Designing a minibinder for a Claviceps velvet domain protein

The chemical problem at this site is how to cover exposed aromatic and aliphatic side chains on a set of beta strands while accommodating the polar groups in the neighbouring loops. The target is a velvet domain-containing protein from Claviceps, possibly just one domain of it, and the binder has 65 residues.

Target sequence: MTKTEVFVQDPYRAQTGAPPCRVQVMTSIHPPIKAQFFPTEIYRGSVFAIANVHRDDGAPPPTDALNGTFIVTGFFEQMESEDKEICLFSWDELSFTTPGTFSLLIEVYEADSTGATLLGQVPTRKFTVMKEAVTGEPIVK

Starting binder: MIPGLRVERYPGNIAALIFRHRGKEVAVVVGDVDGVRILAIDVADTEEEIEREAERVVERLRRRQ

The starting binder lays its own strands across target Phe48, Ile50, Phe70 and Ile71 and reaches the turn between target Ala111 and Ala116. All structures and outcomes here come from a prediction model, so real binding may differ. Each candidate is made from the best design so far and compared with it.

1. Binder Leu17, on the second strand against target Ala111, Gly115 and Ala116, changes to Arg. The resulting complex is predicted to be far looser than with the best design so far. The model cannot place this candidate reliably. A likely reason is that these small target residues offer a long, charged side chain neither room nor a compensating charge.

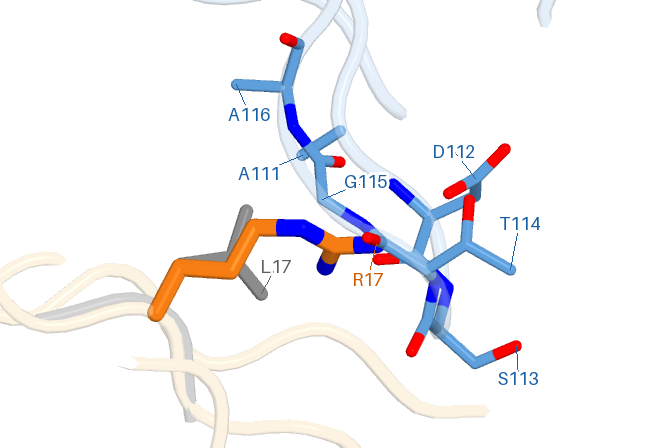
Leu17 to Arg is overlaid on the earlier pose beside target Ala111 through Ala116, with the old side chain gray, the new one orange and target residues blue. The close-ups each come from a single predicted structure, whose polar contacts are dashed; the text follows the consensus of the predictions, so the two can differ.

2. Binder Gly31 changes to Tyr and Ala40 to Glu, both at strand positions without steady target contact. Together they are predicted to benefit binding, and both are carried forward. Neither new residue engages the target, and binder Val30 loses its contact with target Ala111, so the contacts do not explain the gain. Replacing glycine may steady the strand, but neither substitution can be credited alone.

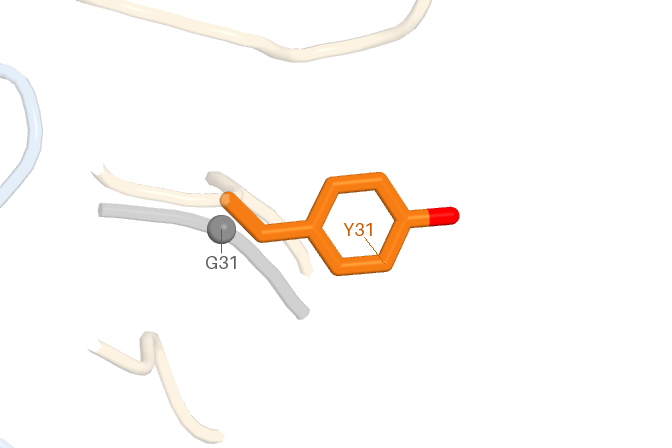
Gly31 to Tyr is shown, with no target residue near enough to draw.

3. Binder Met1, which grazes target Ala116 and Leu118, changes to Trp. Of the two designs, the best so far is the better predicted binder by a wide margin. No dependable binding arrangement emerges, perhaps because the rigid indole is too bulky for this edge of the site.

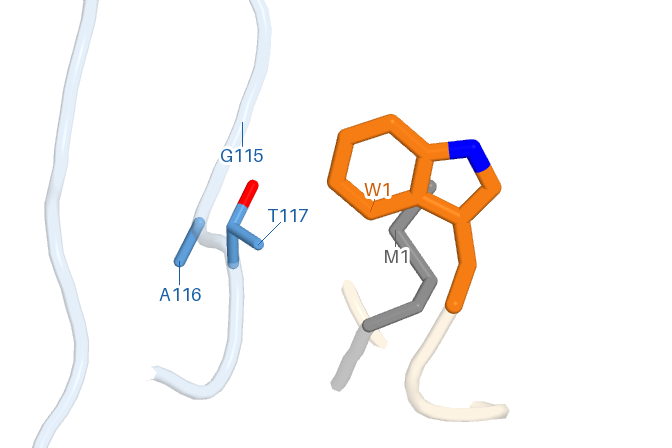
Met1 to Trp is overlaid on the earlier pose near target Gly115, Ala116 and Thr117.

4. In the binder's opening loop, Ile2 changes to Trp and Leu5 to Gln. Ile2 rests against target Phe48, Tyr109 and Ala116, and Leu5 against target Gly115. In this candidate, the modelled interaction is weakened. Trp2 keeps Tyr109 but trades its other partners for target Ile50, Gln5 only brushes Ala116, and binder His21 switches from packing to hydrogen bonding with target Asn52. The loop probably fits less snugly, though either substitution could be responsible.

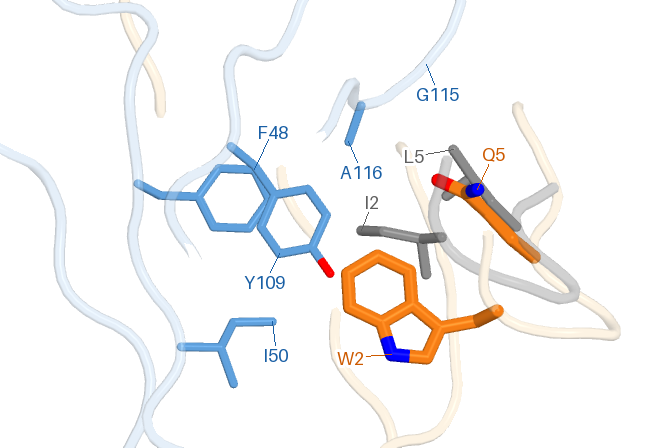
Ile2 to Trp and Leu5 to Gln are shown with target Phe48, Ile50, Tyr109, Gly115 and Ala116.

5. Binder Leu5, the loop residue touching target Gly115, changes to Ile. The complex is expected to be much looser. The binder shifts on the target, Ile5 has no steady partner, and binder Ile2 loses target Phe48. Since leucine and isoleucine are isomers, shape is the likely cause: branching next to the backbone may disturb the loop.

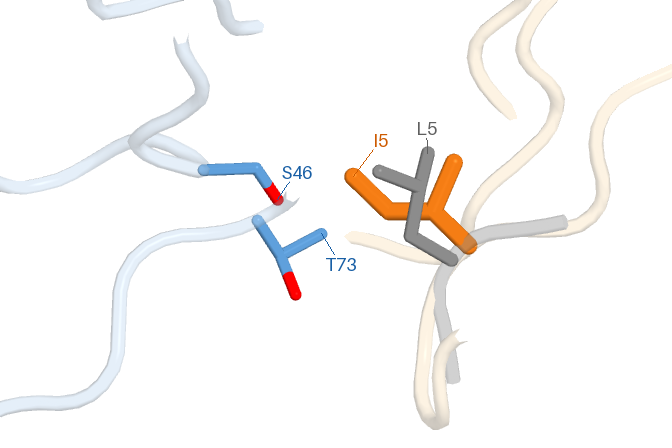
Leu5 to Ile is shown near target Ser46 and Thr73, with the old binder overlaid on the new pose.

6. Binder Val7, on the first strand and just within reach of target Ser113, Thr114 and Gly115, changes to Leu. This is predicted to be about neutral for binding, so Val stays. Leucine sits more fully against Ser113 and Thr114, and binder Val30 regains target Ala111. Extra hydrocarbon against a polar turn may simply be worth little.

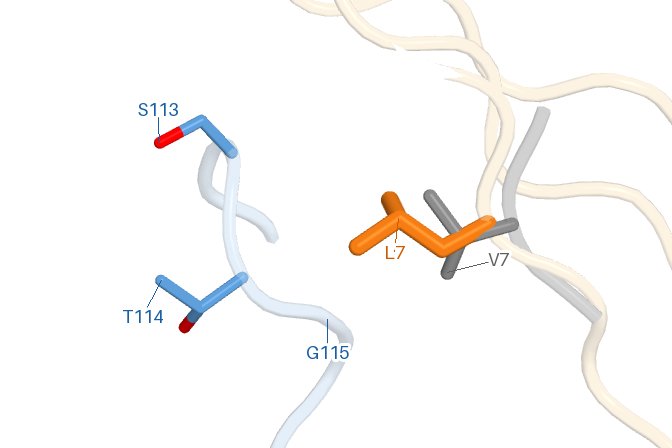
Val7 to Leu is shown beside target Ser113, Thr114 and Gly115.

7. Binder Leu17, which contacts target Ala111 and Gly115, changes to Phe, while Ile38, skimming target Gly45 from the fourth strand, changes to Lys. Between this candidate and the best design so far, the prediction strongly favors the latter. The candidate's placement is uncertain. Crowding at position 17 would fit the arginine result too, but Lys38 may contribute.

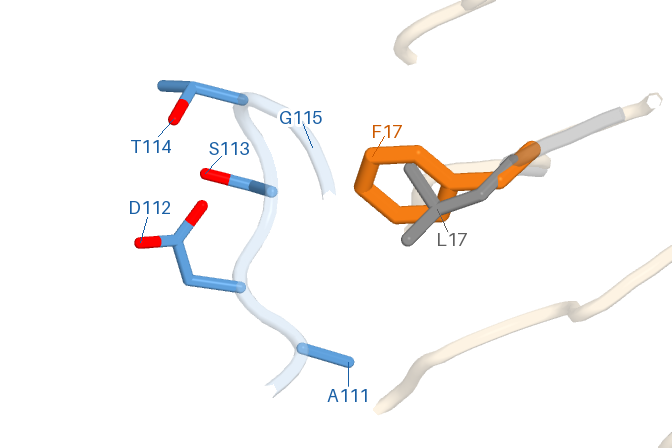
Leu17 to Phe is overlaid on the earlier pose beside target Ala111 through Gly115.

8. Binder Val26, on the third strand against target Phe70, changes to Phe. The computed interaction is greatly weakened, and the model settles on no clear complex. Aromatic rings can pair well, but a space that suits valine probably cannot hold a phenyl ring without pushing the sheets apart.

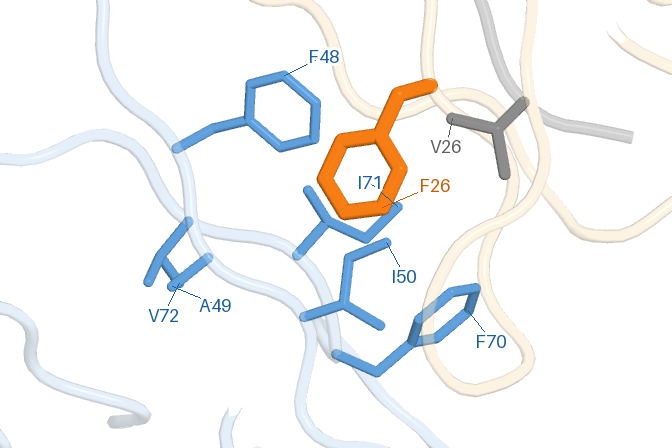
Val26 to Phe is overlaid on the earlier pose among target Phe48, Ile50, Phe70 and Ile71.

9. Binder Ile2, touching target Phe48, Tyr109 and Ala116, changes to Trp, this time alone. The substitution is predicted to be highly detrimental, and it leaves no trustworthy pose. The indole seems a poor match for this aromatic patch. Why it costs less alongside Gln5 in candidate 4 is unclear.

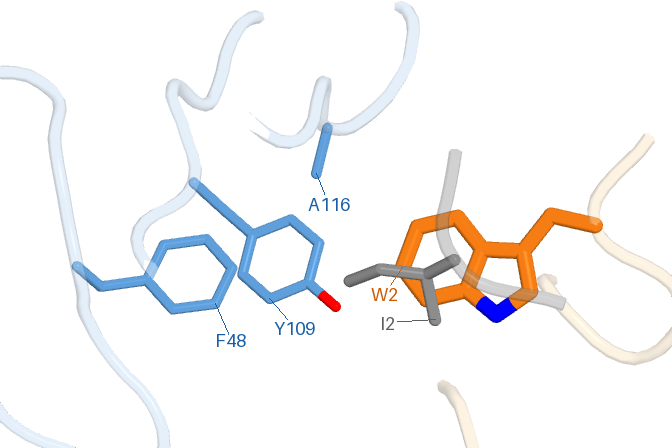
Ile2 to Trp is overlaid on the earlier pose with target Phe48, Tyr109 and Ala116.

10. Binder Arg22, a loop residue lying against target Pro61, changes to Pro. Of the two designs, the best so far is expected to bind far better. The new contacts cannot be read reliably. Proline restricts the backbone and removes its amide hydrogen, which may distort the turn between the binder's second and third strands.

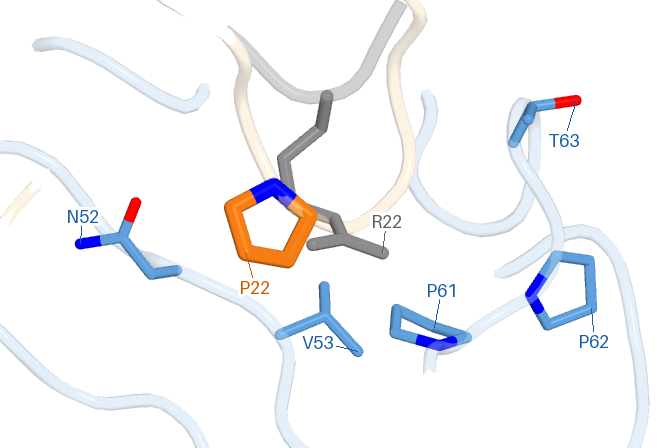
Arg22 to Pro is shown near target Asn52, Val53, Pro61, Pro62 and Thr63.

11. Binder Met1, in light contact with target Ala116 and Leu118, changes to Gln. The modelled interaction is strengthened, and Gln1 is carried forward. It touches the same residues just as lightly. Elsewhere, binder Arg22 gains target Val53 and the backbone of binder Arg37 hydrogen bonds to target Ser46, while binder Ile2 and Leu5 lose target Ala116 and Gly115, respectively. A flexible, polar side chain may suit this edge better than Met or Trp.

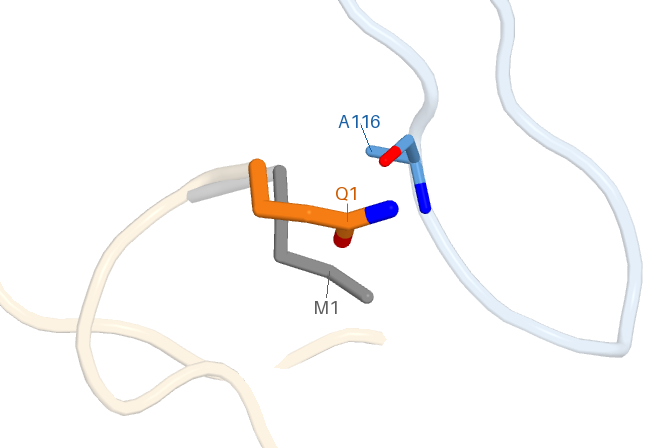
Met1 to Gln is shown beside target Ala116.

12. Binder Val30, on the third strand and now against target Asp112, changes to Arg. The complex is predicted to be far looser, with no convincing bound arrangement. A nearby aspartate does not guarantee a salt bridge, and arginine is probably too long for the space valine occupies.

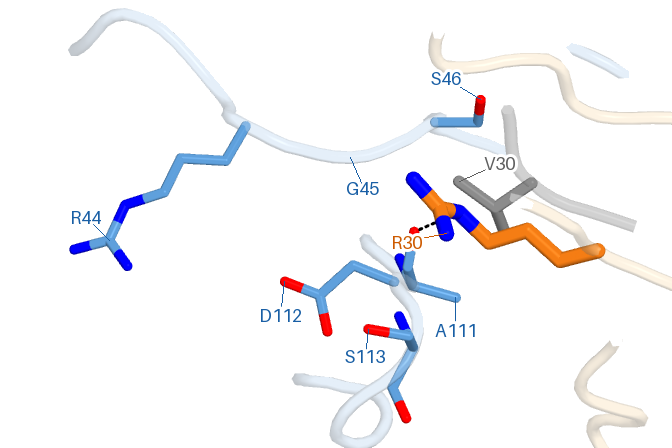
Val30 to Arg is shown with target Arg44 through Ser46 and Ala111 through Ser113.

13. Binder Ile2, now touching target Phe48 and Tyr109, changes to Met. This is predicted to harm binding severely, and the binder's position becomes uncertain. Taken with the tryptophan result, it suggests that hydrophobicity is not enough and that isoleucine's compact, branched shape matters.

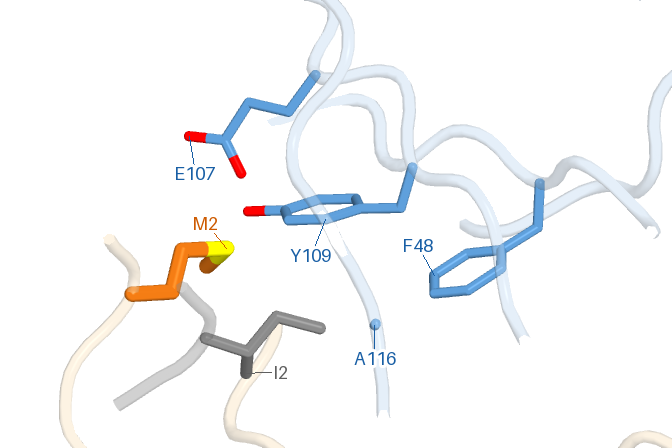
Ile2 to Met is overlaid on the earlier pose near target Phe48, Glu107, Tyr109 and Ala116.

14. Binder Leu61, a helix residue with no lasting target contact, changes to Ile. Of the two designs, the candidate is the better predicted binder, so Ile61 is carried forward. It also stays off the target, while binder Ile2 loses target Phe48 and binder Arg37 loses target Gly45. These contacts do not account for the gain, which might come from packing within the binder.

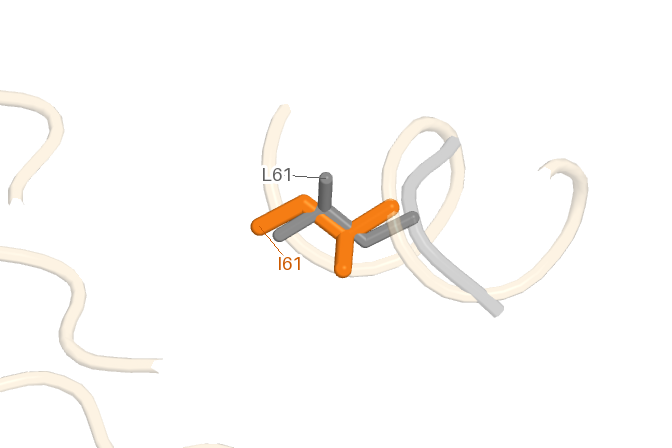
Leu61 to Ile is shown, with no target residue close enough to appear.

15. Binder His21, on the second strand against target Ile50, Asn52 and Phe70, changes to Met, and Val43, on the fourth strand against Phe70, changes to Tyr. The computed interaction is weakened. Met21 keeps Ile50 and Phe70 but loses Asn52, while Tyr43 adds contact with target Ile71 and a hydrogen bond to its backbone. Packing elsewhere is both gained and lost, and hydrogen bonds from binder Gln1 to target Ala116 and binder Arg22 to target Pro61 disappear. The polar losses may outweigh the gains, but the two substitutions cannot be separated.

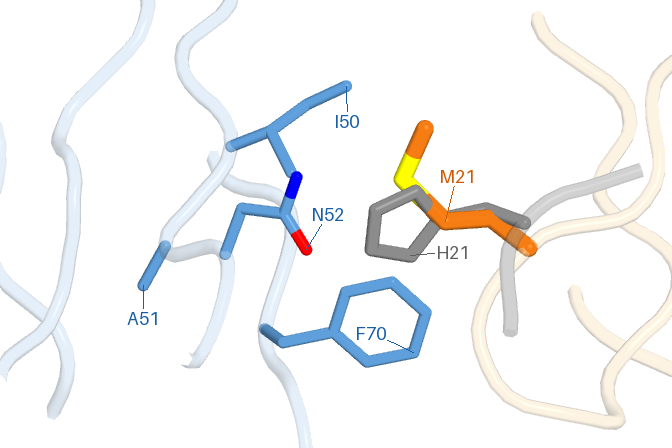
His21 to Met is shown with target Ile50, Ala51, Asn52 and Phe70.

16. Binder Arg22, now resting on target Pro61 and hydrogen bonding to the backbone of Pro61 and Pro62, changes to Leu. The complex is expected to be about as tight as before, so Arg stays. Leucine finds target Leu66 instead. Binder Ile2 and Leu5 regain target Phe48 and Gly115, binder His21 hydrogen bonds to the backbone of target Ala51, and binder Gln1 loses its bond to target Ala116. This tolerance suggests that proline's cost comes from backbone geometry more than from losing arginine.

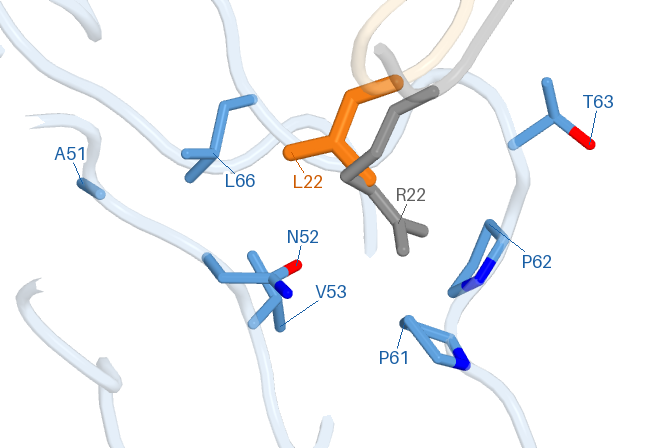
Arg22 to Leu is shown near target Ala51 through Val53, Pro61 through Thr63, and Leu66.

The best design overall is candidate 14, which combines Met1 to Gln, Gly31 to Tyr, Ala40 to Glu and Leu61 to Ile. It is predicted to bind far better than the starting design, and its interface is modelled with confidence.

Final binder: QIPGLRVERYPGNIAALIFRHRGKEVAVVVYDVDGVRILEIDVADTEEEIEREAERVVERIRRRQ

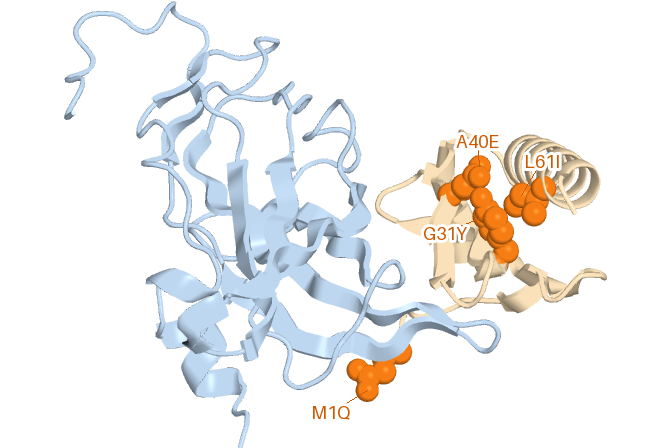
The final complex has the target in pale blue and the binder in pale orange, with side chains that differ from the start as orange spheres.

For this target, the predictions favor a largely hydrophobic binder sheet with closely fitting side chains. Binder Leu17 covers target Ala111 and Gly115, Phe19 covers target Ile50, Val26 and Val43 meet target Phe70, and Val30 sits against target Asp112. Binder Val28, Leu39 and Ile41 span target Phe48, Ile71 and Thr73. Among the polar residues, binder His21 lies against target Asn52, and Arg9 and Arg37 hydrogen bond to the target backbone. Several of these positions are never varied, so their roles rest on the modelled structure alone.

The predictions also favor Gln1, Ile2 and Leu5 in the binder's opening loop, and they tolerate leucine at positions 7 and 22. Away from the interface, they favor Ile61 and the pairing of Tyr31 with Glu40. They argue against arginine at binder positions 17 and 30, tryptophan at 1 and 2, phenylalanine at 26 and proline at 22, and even against the seemingly mild swaps to methionine at 2 or isoleucine at 5.